# A minibinder against the chemotaxis protein CheW

The target was the purine-binding chemotaxis protein CheW from Desulfolutivibrio.

Target sequence: MLFVVFTADGNRYALPVGCVREITPVVVFREFPGAPGYVRGIMNYRGEVAPVIDLTVLLAGRPSRRLLSTRIIVTDHAGADGQAHALGLVAEQVTDTAMAAPGDVQPPGIEVESAPYLTGLILDRQGLVQVVDPARILPMSLRETLFCAAREAPEAREAPEAADAP

Starting binder sequence: GKEEKERKEKREKLLEILDKYFSFYMHIALKILRDKEKGEFDKEEIRKFLLNFLNFLEEFEEFEDDFEEVIKDFKNLFKFMSRLLRAR

Structure prediction before any mutation:
């Protein structure tokens, strides 16, 4: 299995490539009142309104910095209606990869109740990497609210496409 | 003064351009990851692309005074893509 790796406060974290739809620049967010602090708001993603989570807030207790390597990792989620919905994850230093056989992903080394989104551990040549499951970040009730609101929003402008280059 | 304002505006425009290039190379890096996972990986095509990326980086090293962190981010992305060529 291949993973995208990012870093928060010197700790390495991974997302399976299979759940990643796209990695985009950070865009302007609209705030969503009443959401937990790690929910930055909603964004327009290719005409779809999508919730945005700041993983640096979630994992390190501070907002993501405006680095060039700070990106939005767009992931797929199954909604209550059985359709795939976009979820944006802001992460710093999205500049690495990891590989592990499925049997080599170890159980998490921390209490699941305090961080249910940390679902596995990989040990590679660079050290420890913690696997994040984006589907476990939001409580069930908040998922329904945020994805329901995203569906009902008027058509939004498309997300920026990749930059032109040779 | 006026000179400092113009230099700040020029720097901001360059950072916007660099962000577009970073987004482009990140898009390609993710595509390569997916192709590798599917067994559709073409090492020679990726090698040619990395040579173009390296030429891009060399052009910016001449103007590096204020952009060390940006260039570090691009170099880390280049290393990311280069590791994919070492696949077994």

All structures and binding outcomes described here came from computation, and none was measured.

## Along the binder's first helix

Trial 1 changed binder arginine 34 to tyrosine. The arginine had hydrogen-bonded to the backbone of target Val20 and Arg21. Predicted affinity fell sharply, and no reliable binding arrangement emerged. A rigid aromatic ring probably could not reach that backbone as a long, flexible hydrogen-bond donor could.

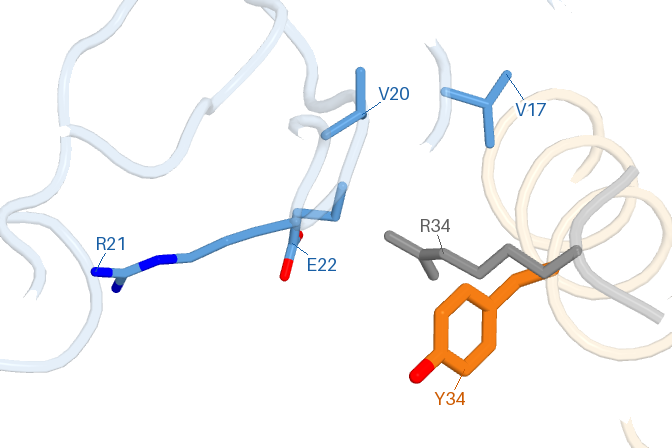
Arginine 34 to tyrosine near target Val20 and Arg21, with the old side chain gray, the new one orange and target residues blue. Dashes in these pictures mark polar contacts in a single prediction; only those that persist from model to model count as bonds in the text.

Trial 2 changed binder aspartate 19 to methionine. The aspartate had rested against target Leu68 and formed a salt bridge with target Arg71. The modelled interface deteriorated severely, leaving the binder's placement uncertain. Methionine is uncharged, so losing the salt bridge was the likely cost.

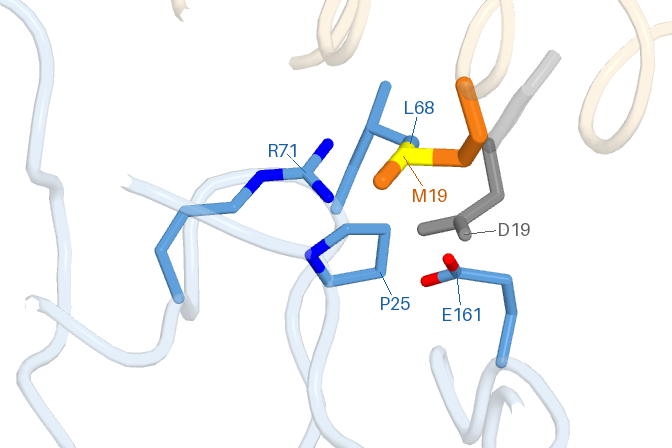
Aspartate 19 to methionine near target Leu68 and Arg71.

In trial 3, binder methionine 26, which lay against target Ile23 and Val94, became threonine. This variant was predicted to bind far worse and could not be placed with confidence. The short, polar threonine was probably unable to span the gap to these hydrophobic residues.

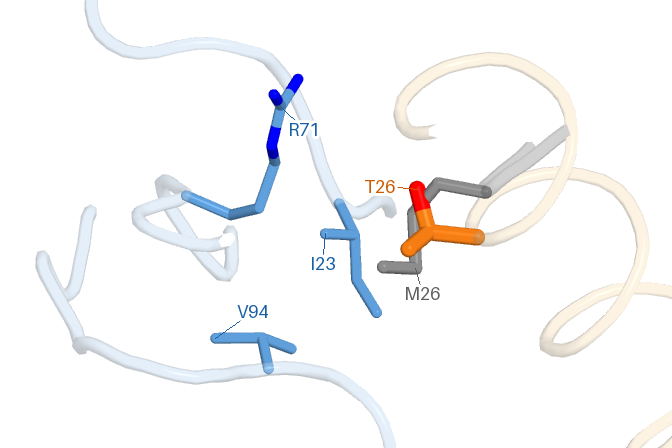
Methionine 26 to threonine near target Ile23 and Val94.

Trial 4 changed binder phenylalanine 24 to isoleucine, replacing a ring that touched Ala165 and Pro166 at the target's C-terminus. Predicted affinity fell steeply, with no dependable model of the complex. Isoleucine is also hydrophobic, so the ring's size and flat face may have mattered.

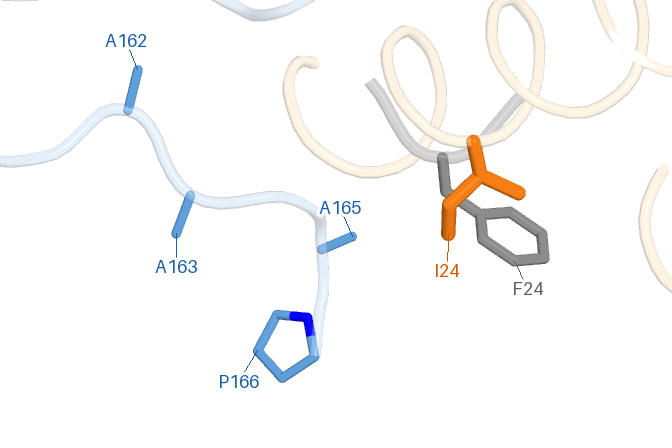
Phenylalanine 24 to isoleucine near target Ala165 and Pro166.

Trial 5 changed binder leucine 30 to histidine. The leucine had nestled against target Val20, Glu22 and Ile23. The modelled interface deteriorated greatly, and no convincing bound position was found. A polar ring likely fitted poorly against the valine and isoleucine.

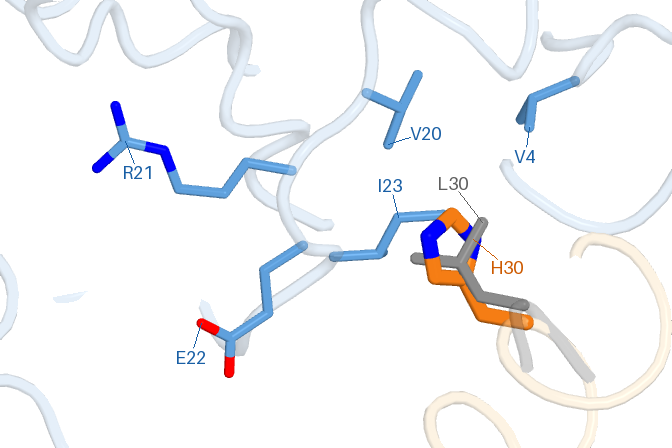
Leucine 30 to histidine, laid onto the earlier design's pose, near target Val20, Glu22 and Ile23.

Trial 6 combined lysine 20 to arginine with glutamate 37 to phenylalanine. Binder Lys20 had touched target Ala163, while binder Glu37 only grazed target Met1, Leu2, Val17 and Gly18. The pair was predicted to bind much worse, without a reliable placement. The bulky ring may have crowded the interface edge, but neither substitution was tested alone.

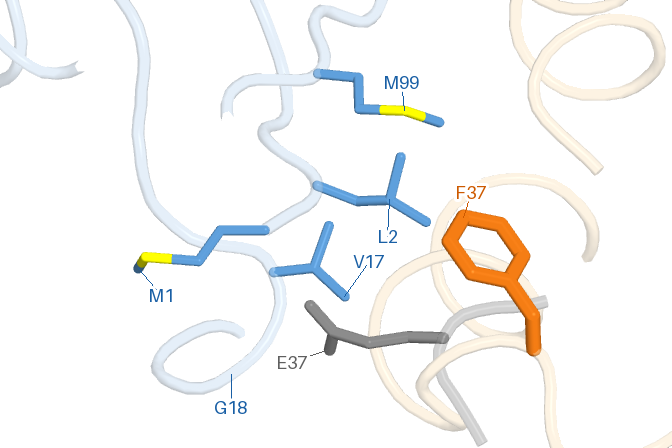
Glutamate 37 to phenylalanine, laid onto the earlier design's pose, near target Met1, Leu2, Val17 and Gly18.

Trial 7 changed binder aspartate 19 to glutamate, again at the residue touching target Leu68 and paired with target Arg71. Predicted affinity was about unchanged, and the substitution was not kept. Glutamate preserved both interactions, and binder Val70 settled against target Leu68. Set beside the methionine result, this suggested that negative charge mattered more here than exact length.

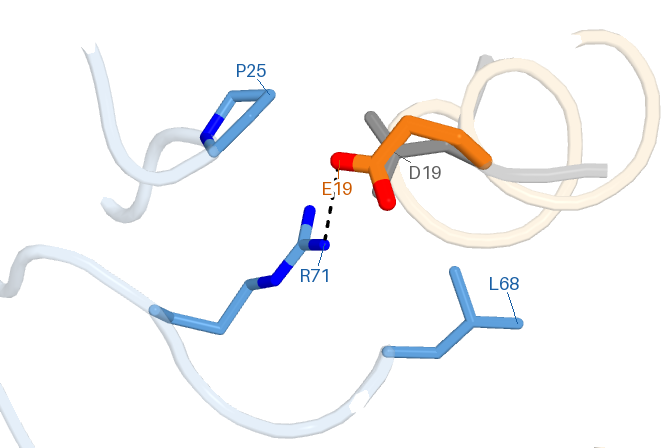
Aspartate 19 to glutamate near target Leu68 and Arg71.

Trial 8 changed binder phenylalanine 24 to lysine, again removing the ring beside target Ala165 and Pro166. The modelled interface deteriorated sharply, and the binder's position was unresolved. Like isoleucine, lysine lacks a broad aromatic face, which may explain both results. The starting sequence remained the best design so far.

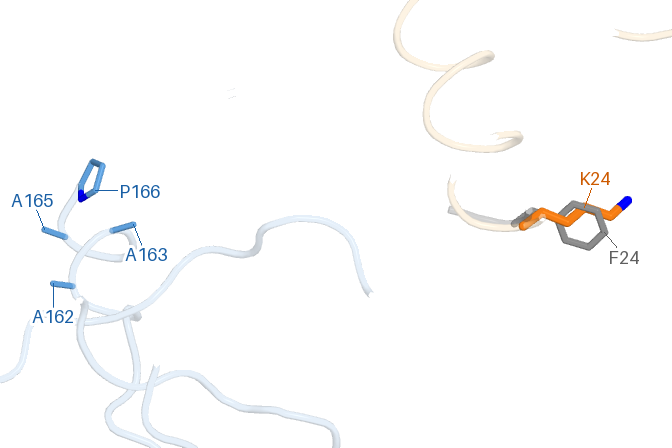
Phenylalanine 24 to lysine near target Ala165 and Pro166.

## The second helix and the region around target Leu68

Trial 9 changed phenylalanine 49 to leucine in the binder's second helix, where the ring had made no consistent contact with the target. The variant was predicted to bind better and became the best design so far. Leucine made no consistent contact either, so the contacts did not explain the gain. A change in packing between the binder's helices was one possibility.

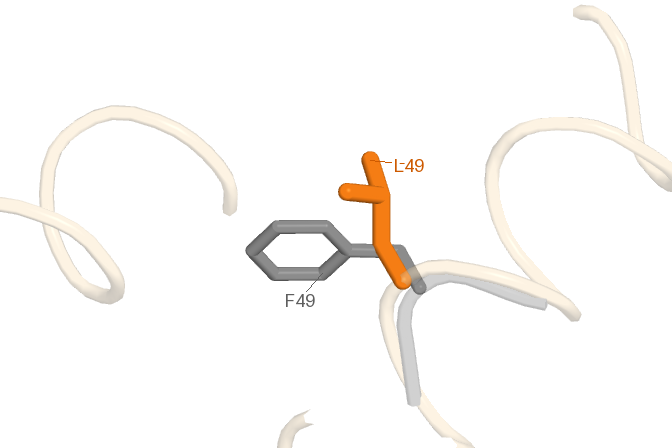
Phenylalanine 49 to leucine, with no target residue close enough to be drawn.

Trial 10 changed valine 70 to glutamate in the binder's third helix. The valine had only brushed target Leu68. Predicted affinity rose, and Glu70 was carried forward alongside Leu49. The glutamate now lay against target Leu68, while binder Asp19 lost that contact and binder Glu37 gained one with target Val17. The longer side chain probably reached the leucine with its methylene groups while leaving its charge in water.

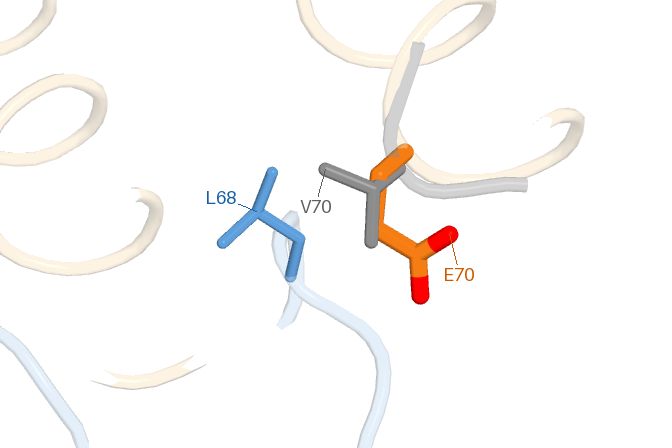
Valine 70 to glutamate near target Leu68.

Trial 11 paired arginine 34 to histidine with glutamate 70 to aspartate. Binder Arg34 had bonded to the backbone of target Val20 and Arg21, and binder Glu70 had leaned on target Leu68. Against the best design so far, the modelled interface deteriorated greatly.

The binder shifted on the target. Its His34 touched target Val17 and Gly18 and kept the backbone bond to Val20 but not to Arg21, while its Asp70 scarcely reached target Leu68. Binder Phe22 left target Leu68 and Ser69, and binder Ser23 lost its hydrogen bond to target Arg71. New contacts, including binder Asp19 with target Pro25 and binder Leu77 with target Ser69, evidently did not compensate. Both replacements were shorter, so lost reach was plausible, though neither could be blamed alone.

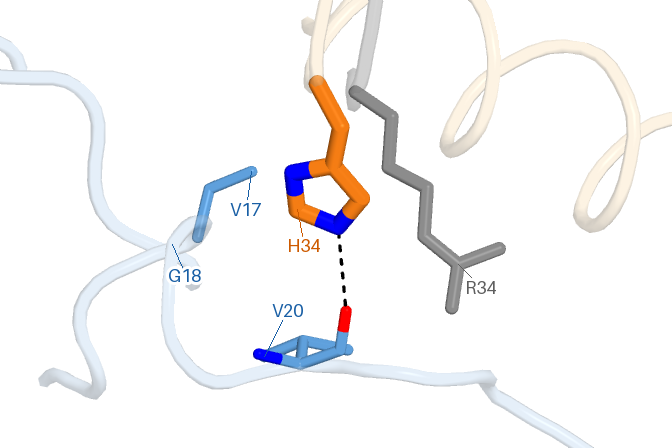
Arginine 34 to histidine, with the old binder laid onto the new pose, near target Val17, Gly18 and Val20.

## Around target Arg71 and the strand from Thr95 to Thr97

Trial 12 changed binder phenylalanine 22 to leucine. In the best design so far, this ring contacted target Leu68, Ser69, Arg71 and Thr95. Predicted affinity fell heavily, and no trustworthy complex was obtained. Leucine was probably too small to bridge the target's loop and the neighboring strands.

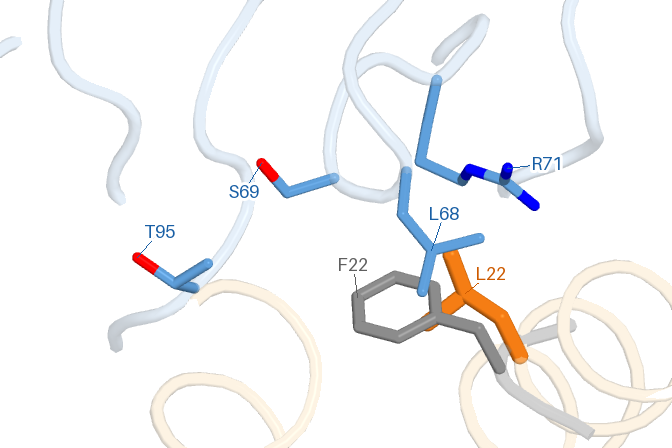
Phenylalanine 22 to leucine near target Leu68, Ser69, Arg71 and Thr95.

Trial 13 combined glutamate 37 to tryptophan with phenylalanine 80 to lysine. Binder Glu37 by then touched target Leu2 and Val17 and hydrogen-bonded to the Leu2 backbone, while binder Phe80 covered target Thr95, Asp96 and Thr97. The variant was predicted to bind far worse, with no clear bound arrangement. Tryptophan could have disrupted the backbone bond, or lysine could have covered the strand poorly. The trial did not separate these effects.

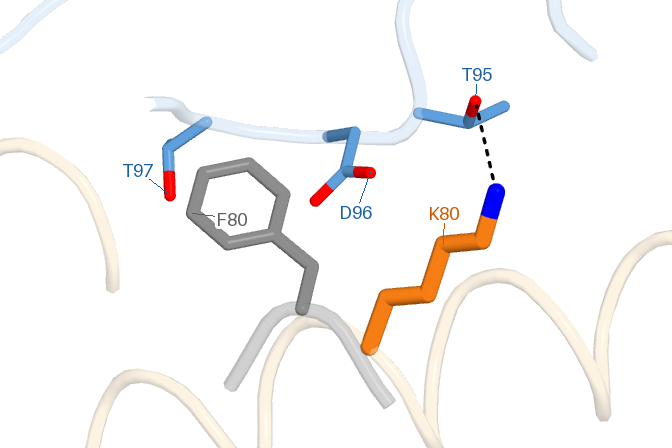
Phenylalanine 80 to lysine near target Thr95, Asp96 and Thr97.

Trial 14 changed binder phenylalanine 22 to isoleucine, again replacing the ring against target Leu68, Ser69, Arg71 and Thr95. The modelled interface deteriorated severely, and the binder's placement was doubtful. Together with the leucine result, this suggested that the site needed a large, flat side chain as well as a hydrophobic one.

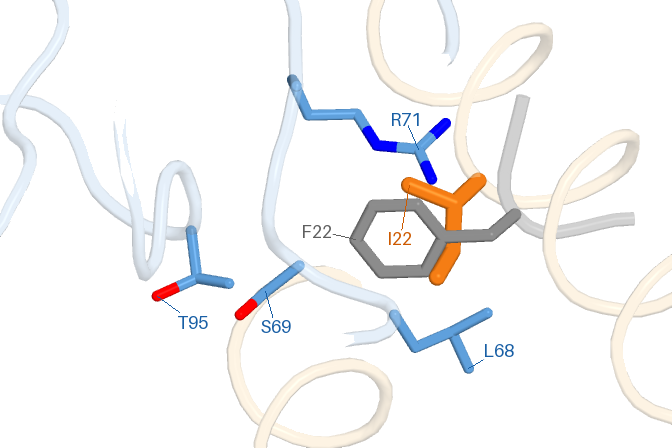
Phenylalanine 22 to isoleucine near target Leu68, Ser69, Arg71 and Thr95.

Trial 15 combined serine 23 to aspartate with arginine 83 to lysine. Binder Ser23 had hydrogen-bonded to target Arg71, and binder Arg83 had formed a salt bridge with target Asp96. Predicted affinity rose, and both substitutions were carried forward.

Binder Asp23 rested on target Pro25 and no longer bonded to target Arg71. Binder Lys83 kept the salt bridge, touched target Thr97 and hydrogen-bonded to its backbone, despite lying near the like charge of target Arg12. Binder His27 gained a hydrogen bond to target Glu22, and binder Tyr21 and Phe24 regained their starting contacts with target Pro166 and Ala165, respectively. These additions probably outweighed the lost bond, but the credit belonged to the pair.

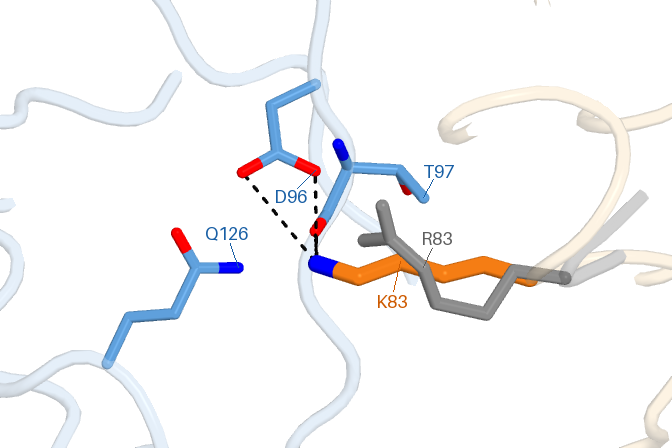
Arginine 83 to lysine near target Asp96 and Thr97.

Trial 16 changed binder phenylalanine 80 to methionine, at the residue covering target Thr95, Asp96 and Thr97. The modelled interface held about level, and the substitution was not kept. Methionine touched the same residues, although binder Glu37 lost contact with target Val17. A sizeable nonpolar side chain apparently sufficed here without a ring.

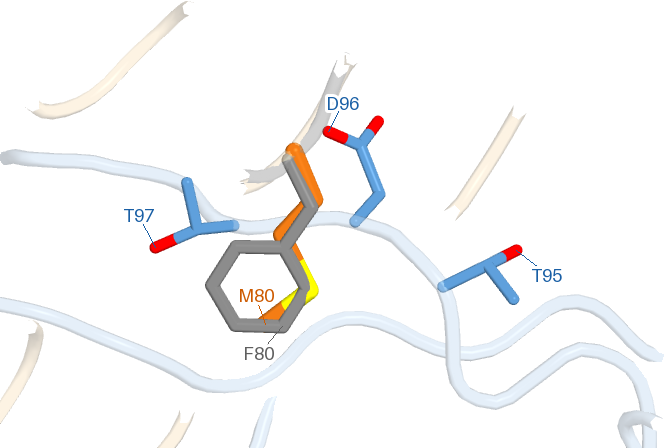
Phenylalanine 80 to methionine near target Thr95, Asp96 and Thr97.

## The whole interface

The overall best design came from trial 15 and differed from the start by Asp23, Leu49, Glu70 and Lys83. It was predicted to bind far better than the starting binder, with a confidently modelled interface.

Final binder sequence: GKEEKERKEKREKLLEILDKYFDFYMHIALKILRDKEKGEFDKEEIRKLLLNFLNFLEEFEEFEDDFEEEIKDFKNLFKFMSKLLRAR

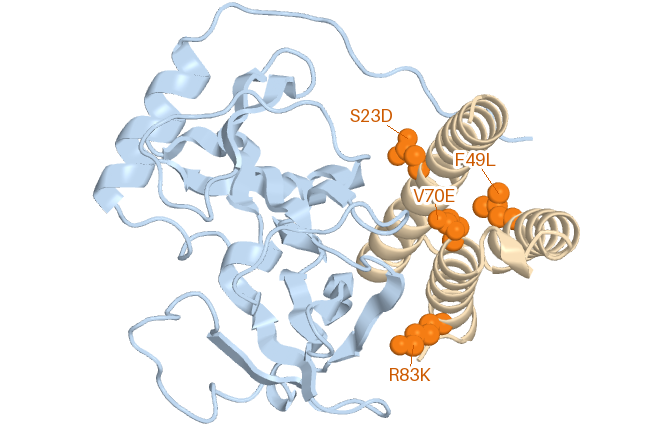
The whole final complex, with the target pale blue, the binder pale orange and the side chains that differ from the start as orange spheres.

On the binder's first helix, the predictions favored hydrophobic Met26 and Leu30 against the target's Val20, Ile23 and Val94 patch. They also favored aromatic rings at binder position 22, beside target Leu68 and Arg71, and position 24, beside the target's C-terminus. The preferred polar anchors were an acid at binder position 19 for target Arg71 and an arginine at 34 for the backbone of target Val20 and Arg21.

On the third helix, the predictions favored glutamate at binder position 70 against target Leu68, phenylalanine or methionine at 80 over the target strand, and a positive charge at 83 for target Asp96. Lysine at 83 was favored together with aspartate at 23, and leucine at 49 helped from outside the interface.

The predictions argued against removing the rings at binder positions 22 and 24, placing polar residues at 26 or 30, dropping the charge at 19, or replacing Arg34. Bulky aromatics at 37 also looked unfavorable, though they were only tried alongside other substitutions.